# Designing a minibinder against an MqsA family antitoxin

The target is a type II toxin-antitoxin system MqsA family antitoxin from the Telluria group.

Target sequence: MDGKQKPPSSSDSTTSPSSSSPSTLFDARCAYCGEAGLEVRRVTRHFGRNEHLLLIENIPLYHCPHCAADYFSAQTMHEIERIKSQRLTLAVPRSVPIAEFRS

Starting binder sequence: MSEKEEIILLNQAMEAIEYYEDNPENEDEAKAIKKFKEMLLNGGNIKETIEEGIKLLEKIDSENLKELAKKMKELLEKA

Co-folded model of the target and the binder:
């Protein structure tokens, strides 16, 4: 499931942008254990290295509270690759402090 | 293979690729890894796609890509 959980559009609730829609979660089942109640967490991941480092924020990660599996939907993986390929237009340069662990 | 089994295998394959994608030793490695990823994300049958990707990776004289191909074979054995 992608970063936007979209049931049929019969409820275009613009007032509920977060995880406050529990009935939608009951329809999603964990790919690993089959139990209902799959949750969506928003995570940051880094890609590349050195001057080509890219951070992608707000990635929807599926999390199962029953078996603790974490995984991405195919649509999310496609979107990550799209962002990587269009980074010059989609990413905003920012200064990031970098520290080196000693020992 | 069910849709759920396919997403599991796809996630496992993409996770295994991550280190090699971020740390290629040369352009041949980078191109092969990019092609393999494109195949995985656009292919219909994930298991067959991994089998084809292994052949792609093994054509290149690279210890890293041989290692990745071995990891892909291990994923197929468990699938």
């Amino acid at each position: 499931m992608d970063g936007k959980q979209k049931p049929p559009s019969s409820s275009d609730s613009t007032t509920s942008p977060s995880s406050s829609s529990p009935s939608t979660l009951f329809d999603a089942r964990c790919a690993y254990c089959g139990e209902a109640g799959l949750e969506v967490r928003r995570v940051t991941r880094h890609f590349g290295r050195n001057e080509h480092l890219l951070l992608i924020e707000n990635i929807p990660l599926y999390h199962c509270p029953h078996c603790a599996a974490d995984y991405f939907s195919a649509q999310t993986m496609h979107e990550i690759e799209r962002i990587k390929s269009q980074r010059l237009t989609l990413a905003v340069p920012r200064s990031v402090p970098i520290a080196e662990f000693r020992s | 293979m069910s849709e759920k089994e396919e997403i599991i295998l796809l996630n496992q394959a993409m996770e295994a690729i991550e280190y090699y994608e971020d740390n290629p030793e040369n352009e041949d490695e980078a191109k092969a890894i990019k092609k393999f990823k494109e195949m995985l994300l656009n292919g219909g049958n994930i298991k067959e796609t991994i089998e084809e990707g292994i052949k792609l990776l093994e054509k290149i004289d690279s210890e890293n890509l041989k290692e990745l191909a071995k990891k892909m074979k291990e994923l197929l054995e468990k699938a």

All structures and outcomes here are computed predictions that have not been tested by experiment.

## The first helix and target residues 31–32 and 74–78

The first variant, Ile8Arg in the binder, is predicted to hurt binding relative to the parent, meaning the best design so far. On the binder's first helix, Ile8 rests against target Ala31 and Tyr32. Arginine keeps only Tyr32, the binder shifts, and its Ile7 picks up Ala31. A long, charged side chain probably suits this largely nonpolar patch poorly. The starting design remains the parent, since only improvements are carried forward.

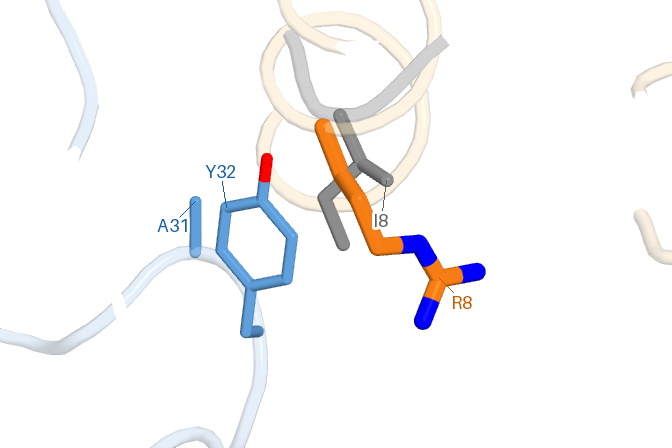
Ile8Arg, with the old side chain in gray, the new one in orange, and target Ala31 and Tyr32 in blue. Dashes in these pictures mark polar contacts in a single prediction; the text goes by what most predictions agree on, which may be fewer bonds.

Leu10Phe is modelled as strongly destabilizing for binding. Leu10, also on the first helix, lies against target Met77, and phenylalanine reaches Ala74 and His78 as well. More contact need not mean a better fit: the rigid ring may be too bulky against this target helix.

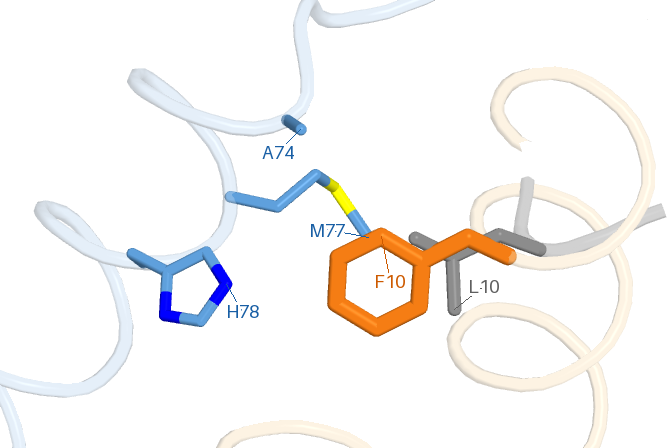
Leu10Phe beside target Ala74, Met77 and His78.

## The second helix and the ends of the first

For binding to the target, Leu41Gln is predicted to be detrimental. Leu41, on the second helix, touches target Glu81 and makes a backbone hydrogen bond to His78. Glutamine touches both but loses the bond, while binder Met14 gains contact with Glu81. The lost bond or the added polarity could be responsible.

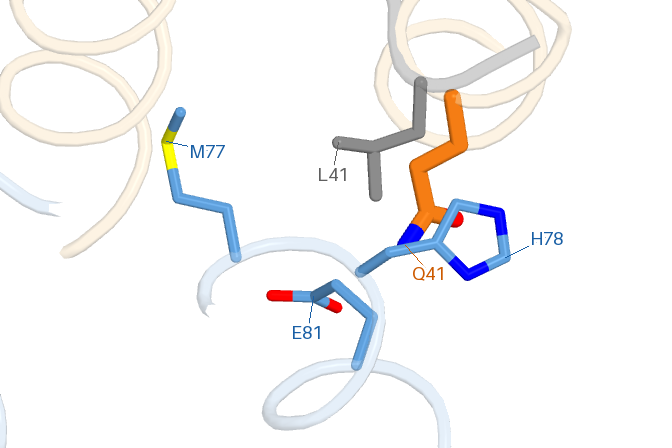
Leu41Gln near target Met77, His78 and Glu81, with the old binder laid onto the new pose.

Met1Gln seems not to matter for predicted binding. Neither side chain makes lasting contact with the target from the binder's N-terminus.

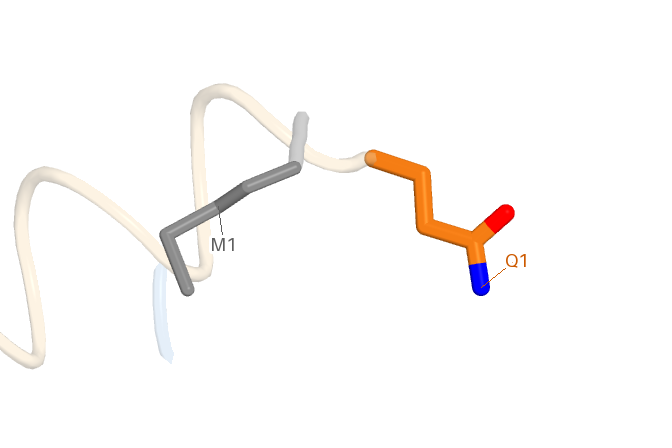
Met1Gln, with the old binder laid onto the new pose and no target residue near enough to draw.

Asp22Ser is computed to be neutral for binding. At the end of the first helix, Asp22 touches target Gly48 and hydrogen-bonds to its backbone. Serine, also short and polar, does both. A backbone hydrogen bond to target Arg49 disappears, but gains elsewhere may compensate: binder Met14 meets target Glu81, and binder Glu18 touches target Phe47 and forms a salt bridge with Lys84.

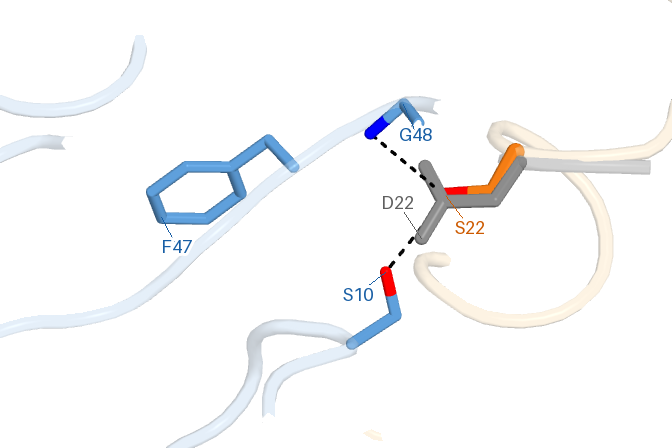
Asp22Ser with target Ser10, Phe47 and Gly48.

## The target's strand and helix at residues 71–84

For binding, Ile7Gln is expected to be severely detrimental. From the first helix, Ile7 nestles against target Tyr71, Ser73 and Ala74. With glutamine, the binder can no longer be placed reliably, which suggests that this hydrophobic contact anchors the complex.

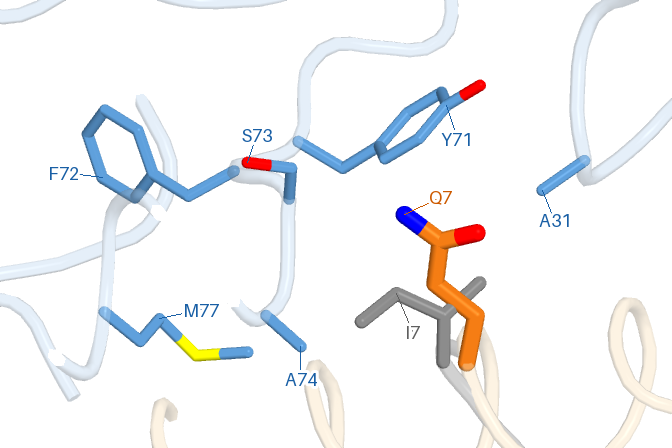
Ile7Gln with target Ala31, Tyr71, Phe72, Ser73, Ala74 and Met77.

Lys37Arg seems to hurt predicted binding greatly. Lys37, on the second helix, lies along target Glu81 and forms a salt bridge with it, close to the like-charged Lys84. Arginine keeps both charge interactions but loses the packing. Binder Glu38 replaces Glu21 as an acidic neighbour of target Glu81, binder Asp22 loses some contact with target Gly48 and Arg49, and binder Leu41 gains target Met77. The broader arginine tip may unsettle the fit despite preserving the charge.

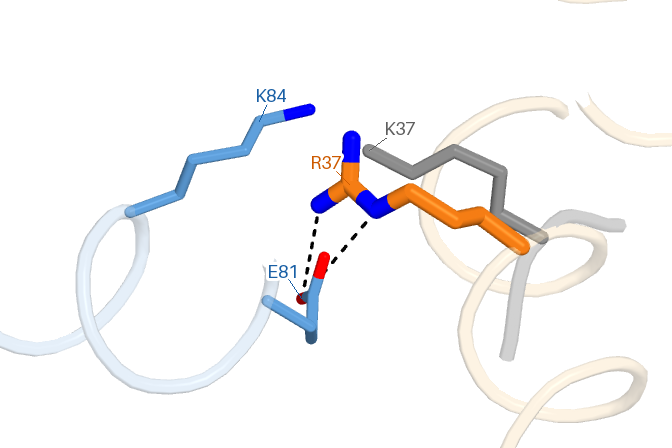
Lys37Arg beside target Glu81 and Lys84.

## The target loop around Ala31, and the binder's third helix

Ile8Val is predicted to be stabilizing for binding, and this variant becomes the parent. Valine keeps the contacts with target Ala31 and Tyr32, while binder Asp22 stops packing against target Gly48. The contacts alone do not explain the gain; perhaps a side chain one carbon smaller sits more comfortably against the loop.

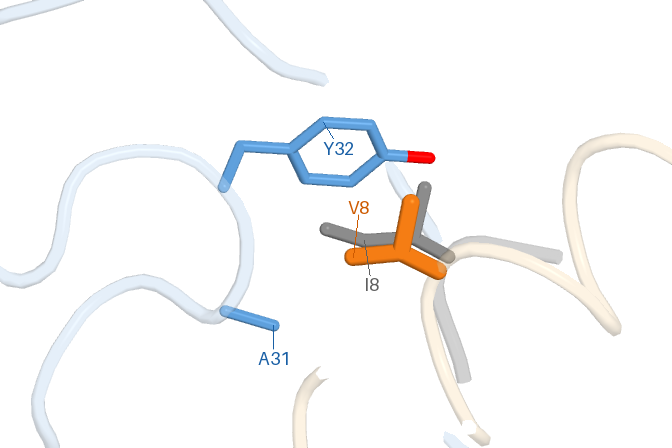
Ile8Val against target Ala31 and Tyr32.

For binding to the target, Lys4Arg is modelled as neutral and is not kept. Early in the first helix, both side chains touch target Ala31. Arginine adds a hydrogen bond to the backbone of target Cys30, and binder Asp22 regains its packing against target Gly48. The new bond may bring little because water competes for the same groups.

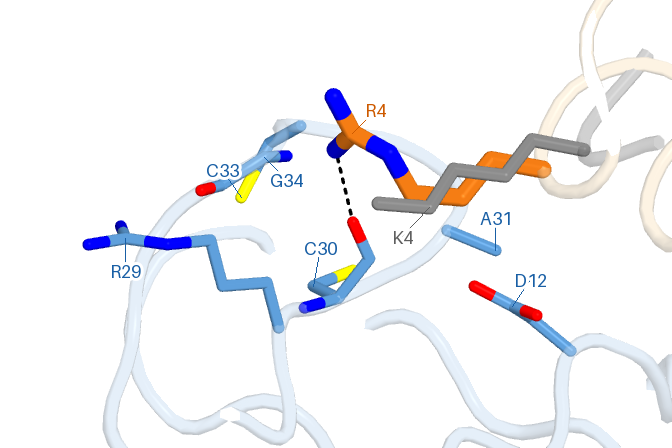
Lys4Arg near target Arg29, Cys30, Ala31 and surrounding residues.

Val8Leu is predicted to hurt binding badly. Leucine still touches target Ala31 and Tyr32, but the binder shifts and its Asn11 meets target Met77. Leucine branches farther from the backbone than valine or isoleucine, so shape appears to matter here as well as hydrophobicity.

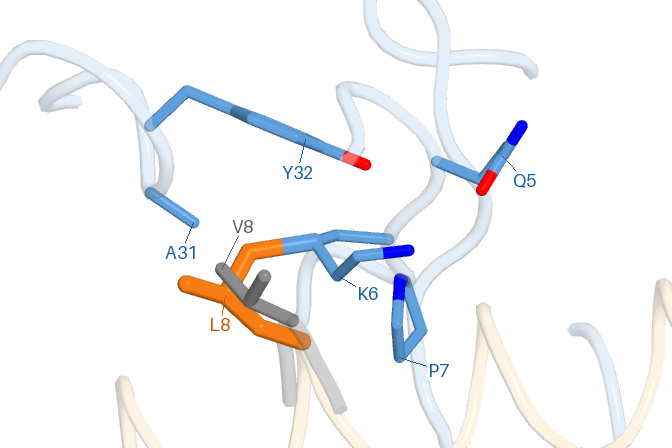
Val8Leu with target Gln5, Lys6, Pro7, Ala31 and Tyr32.

Lys59Ser is computed to be neutral for binding. This position lies on the third helix, where neither lysine nor serine engages the target consistently.

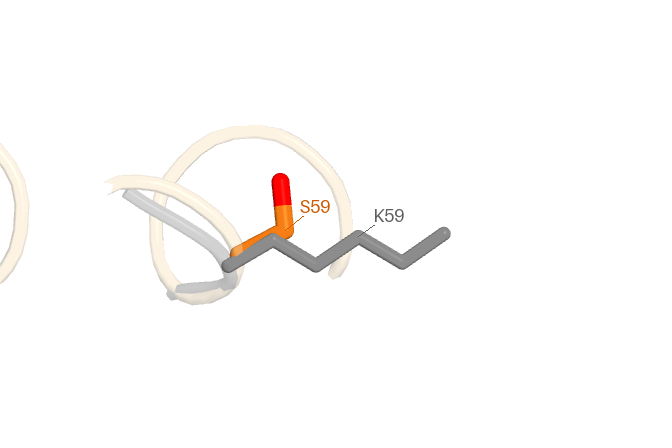
Lys59Ser, with no target residue close enough to show.

## Along the first helix

For binding, Ile7Val is predicted to be strongly detrimental. In the current parent, Ile7 leans on target Ala74. Valine touches Tyr71 instead, and binder Asn11 gains contact with target Met77. The same trimming that is favored at position 8 probably leaves this side chain too short to fill its site.

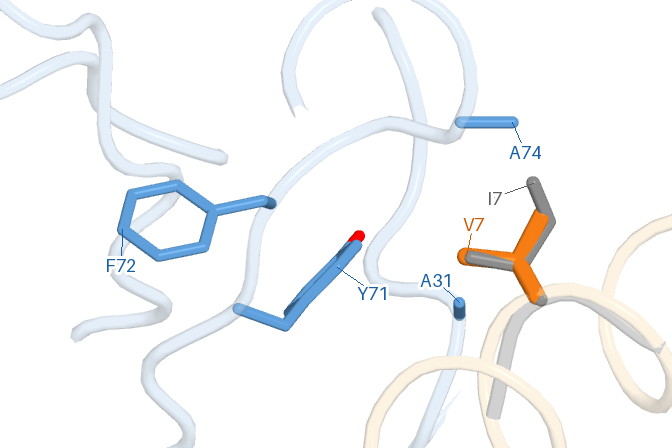
Ile7Val among target Ala31, Tyr71, Phe72 and Ala74.

Asp22Met seems to hurt modelled binding severely. The hydrogen bonds to target Gly48 and Arg49 both vanish, and methionine only grazes Arg49, although binder Leu10 gains target Ala74. Since serine keeps the Gly48 bond and is tolerated in the earlier parent, that bond is probably the more important one.

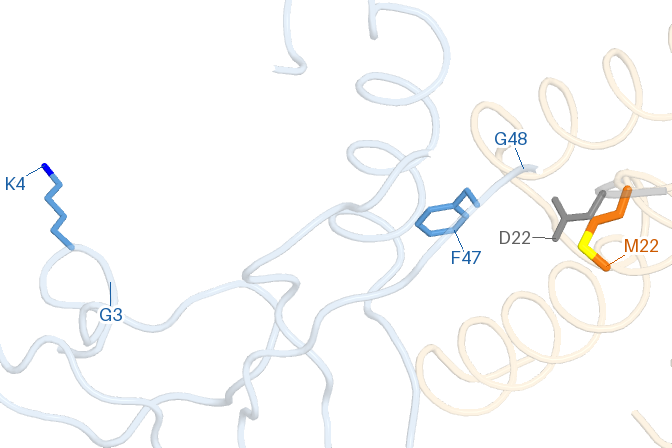
Asp22Met with target Gly3, Lys4, Phe47 and Gly48.

Glu15His is expected to be neutral for binding. Midway along the first helix, neither glutamate nor histidine holds a steady contact with the target, so the negative charge appears dispensable.

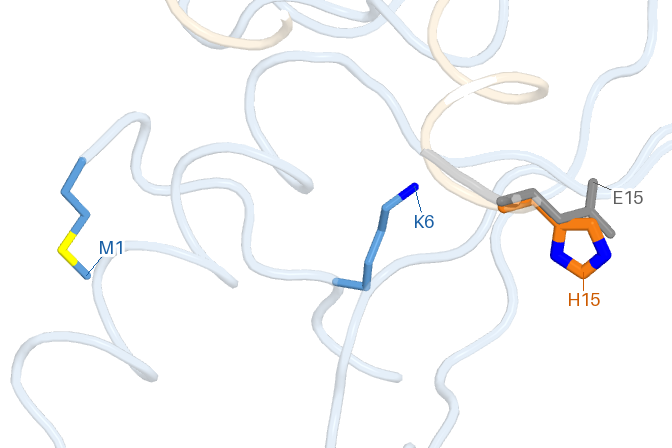
Glu15His near target Met1 and Lys6.

For binding to the target, Glu15Val is computed to be detrimental. Where glutamate has no lasting partner, valine contacts target Lys6, Pro7 and Pro8. Engaging this probably flexible N-terminal stretch may carry a cost, as may valine's low preference for helices.

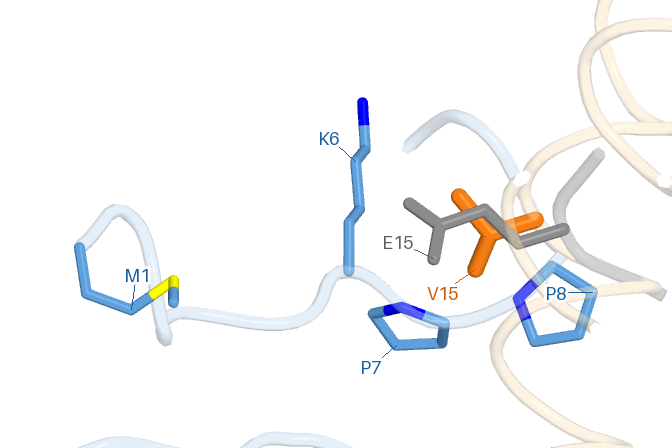
Glu15Val with target Met1, Lys6, Pro7 and Pro8.

Ile7Gly is predicted to hurt binding greatly. It removes the side chain that meets target Ala74, and no reliable bound arrangement emerges. Glycine can also loosen a helix, but together with glutamine and valine it points to a need for enough hydrophobic bulk here.

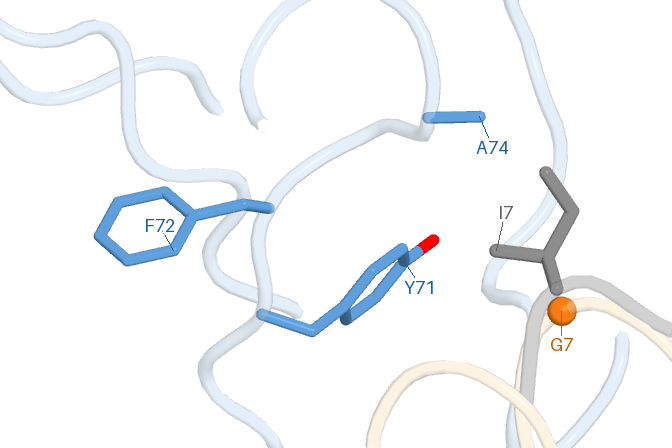
Ile7Gly with target Tyr71, Phe72 and Ala74.

Glu15Asp is modelled as neutral for binding. The side chain shortens, keeps its charge and still finds no regular partner on the target.

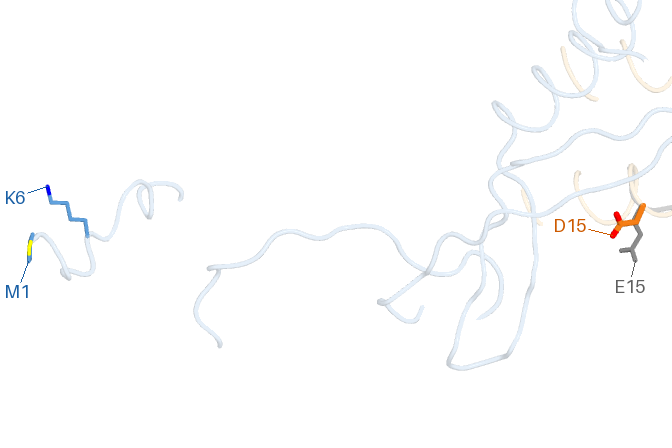
Glu15Asp near target Met1 and Lys6.

For binding, Val8Thr is expected to be highly detrimental. Threonine has nearly the shape of valine and likewise touches target Ala31 and Tyr32, but a hydroxyl replaces one methyl group. The likely cost is partly burying a polar group without a hydrogen-bond partner.

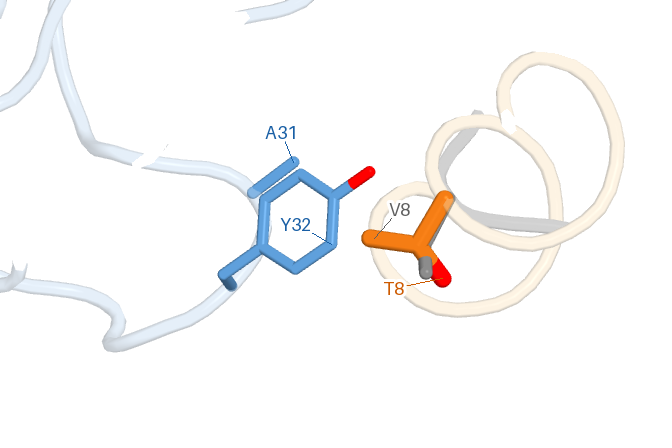
Val8Thr against target Ala31 and Tyr32.

Glu18Gln seems to help predicted binding, and the change is carried forward. Glu18 has no stable target contact in the parent, whereas glutamine settles against target Phe47. Binder Asp22 also gains packing against Phe47 and Gly48. A neutral amide is plausibly easier to place beside an aromatic ring than a charged carboxylate.

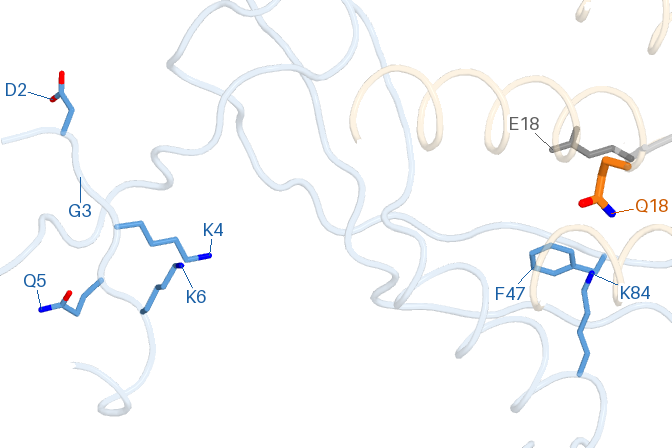
Glu18Gln with target Phe47, Lys84 and the stretch from Asp2 to Lys6.

## The whole interface

The best design overall is Ile8Val+Glu18Gln. It is predicted to bind far better than the starting design, with a confidently modelled interface.

Final binder sequence: MSEKEEIVLLNQAMEAIQYYEDNPENEDEAKAIKKFKEMLLNGGNIKETIEEGIKLLEKIDSENLKELAKKMKELLEKA

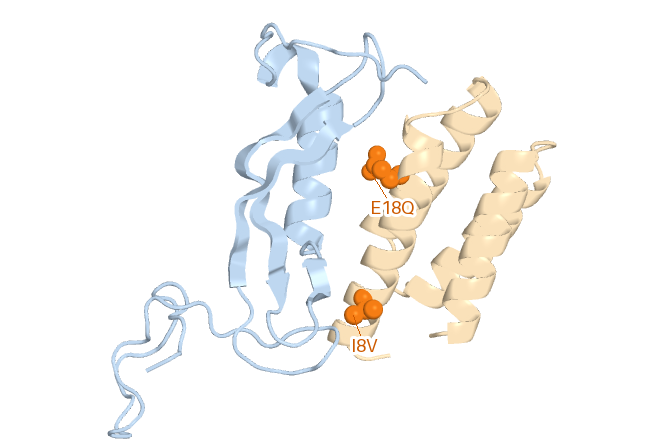
The final complex, with the target in pale blue, the binder in pale orange and the side chains of Ile8Val+Glu18Gln as orange spheres.

The predictions favor a closely fitted hydrophobic face on the binder's first helix: isoleucine at 7 against target Ser73 and Ala74, valine at 8 against target Ala31 and Tyr32, and leucine at 10 against target Met77. Binder Met14 also touches Met77, and binder Asn11 contacts target Tyr71 and hydrogen-bonds to the Phe72 backbone, though no variant tests either position.

Farther along, they favor a neutral amide at 18 beside target Phe47 and a short polar side chain at 22 that can bond to the backbone of target Gly48. On the second helix, they prefer lysine at 37, paired with target Glu81, and leucine at 41, beside target His78 and Glu81. Binder positions 1, 4 and 59 tolerate the changes tried, and 15 accepts histidine or aspartate.

The predictions argue against smaller or polar residues at 7, polar residues or leucine at 8, phenylalanine at 10, valine at 15, methionine at 22, arginine at 37 and glutamine at 41. Even conservative swaps can be costly on this target, and added contacts alone are a poor guide to predicted binding.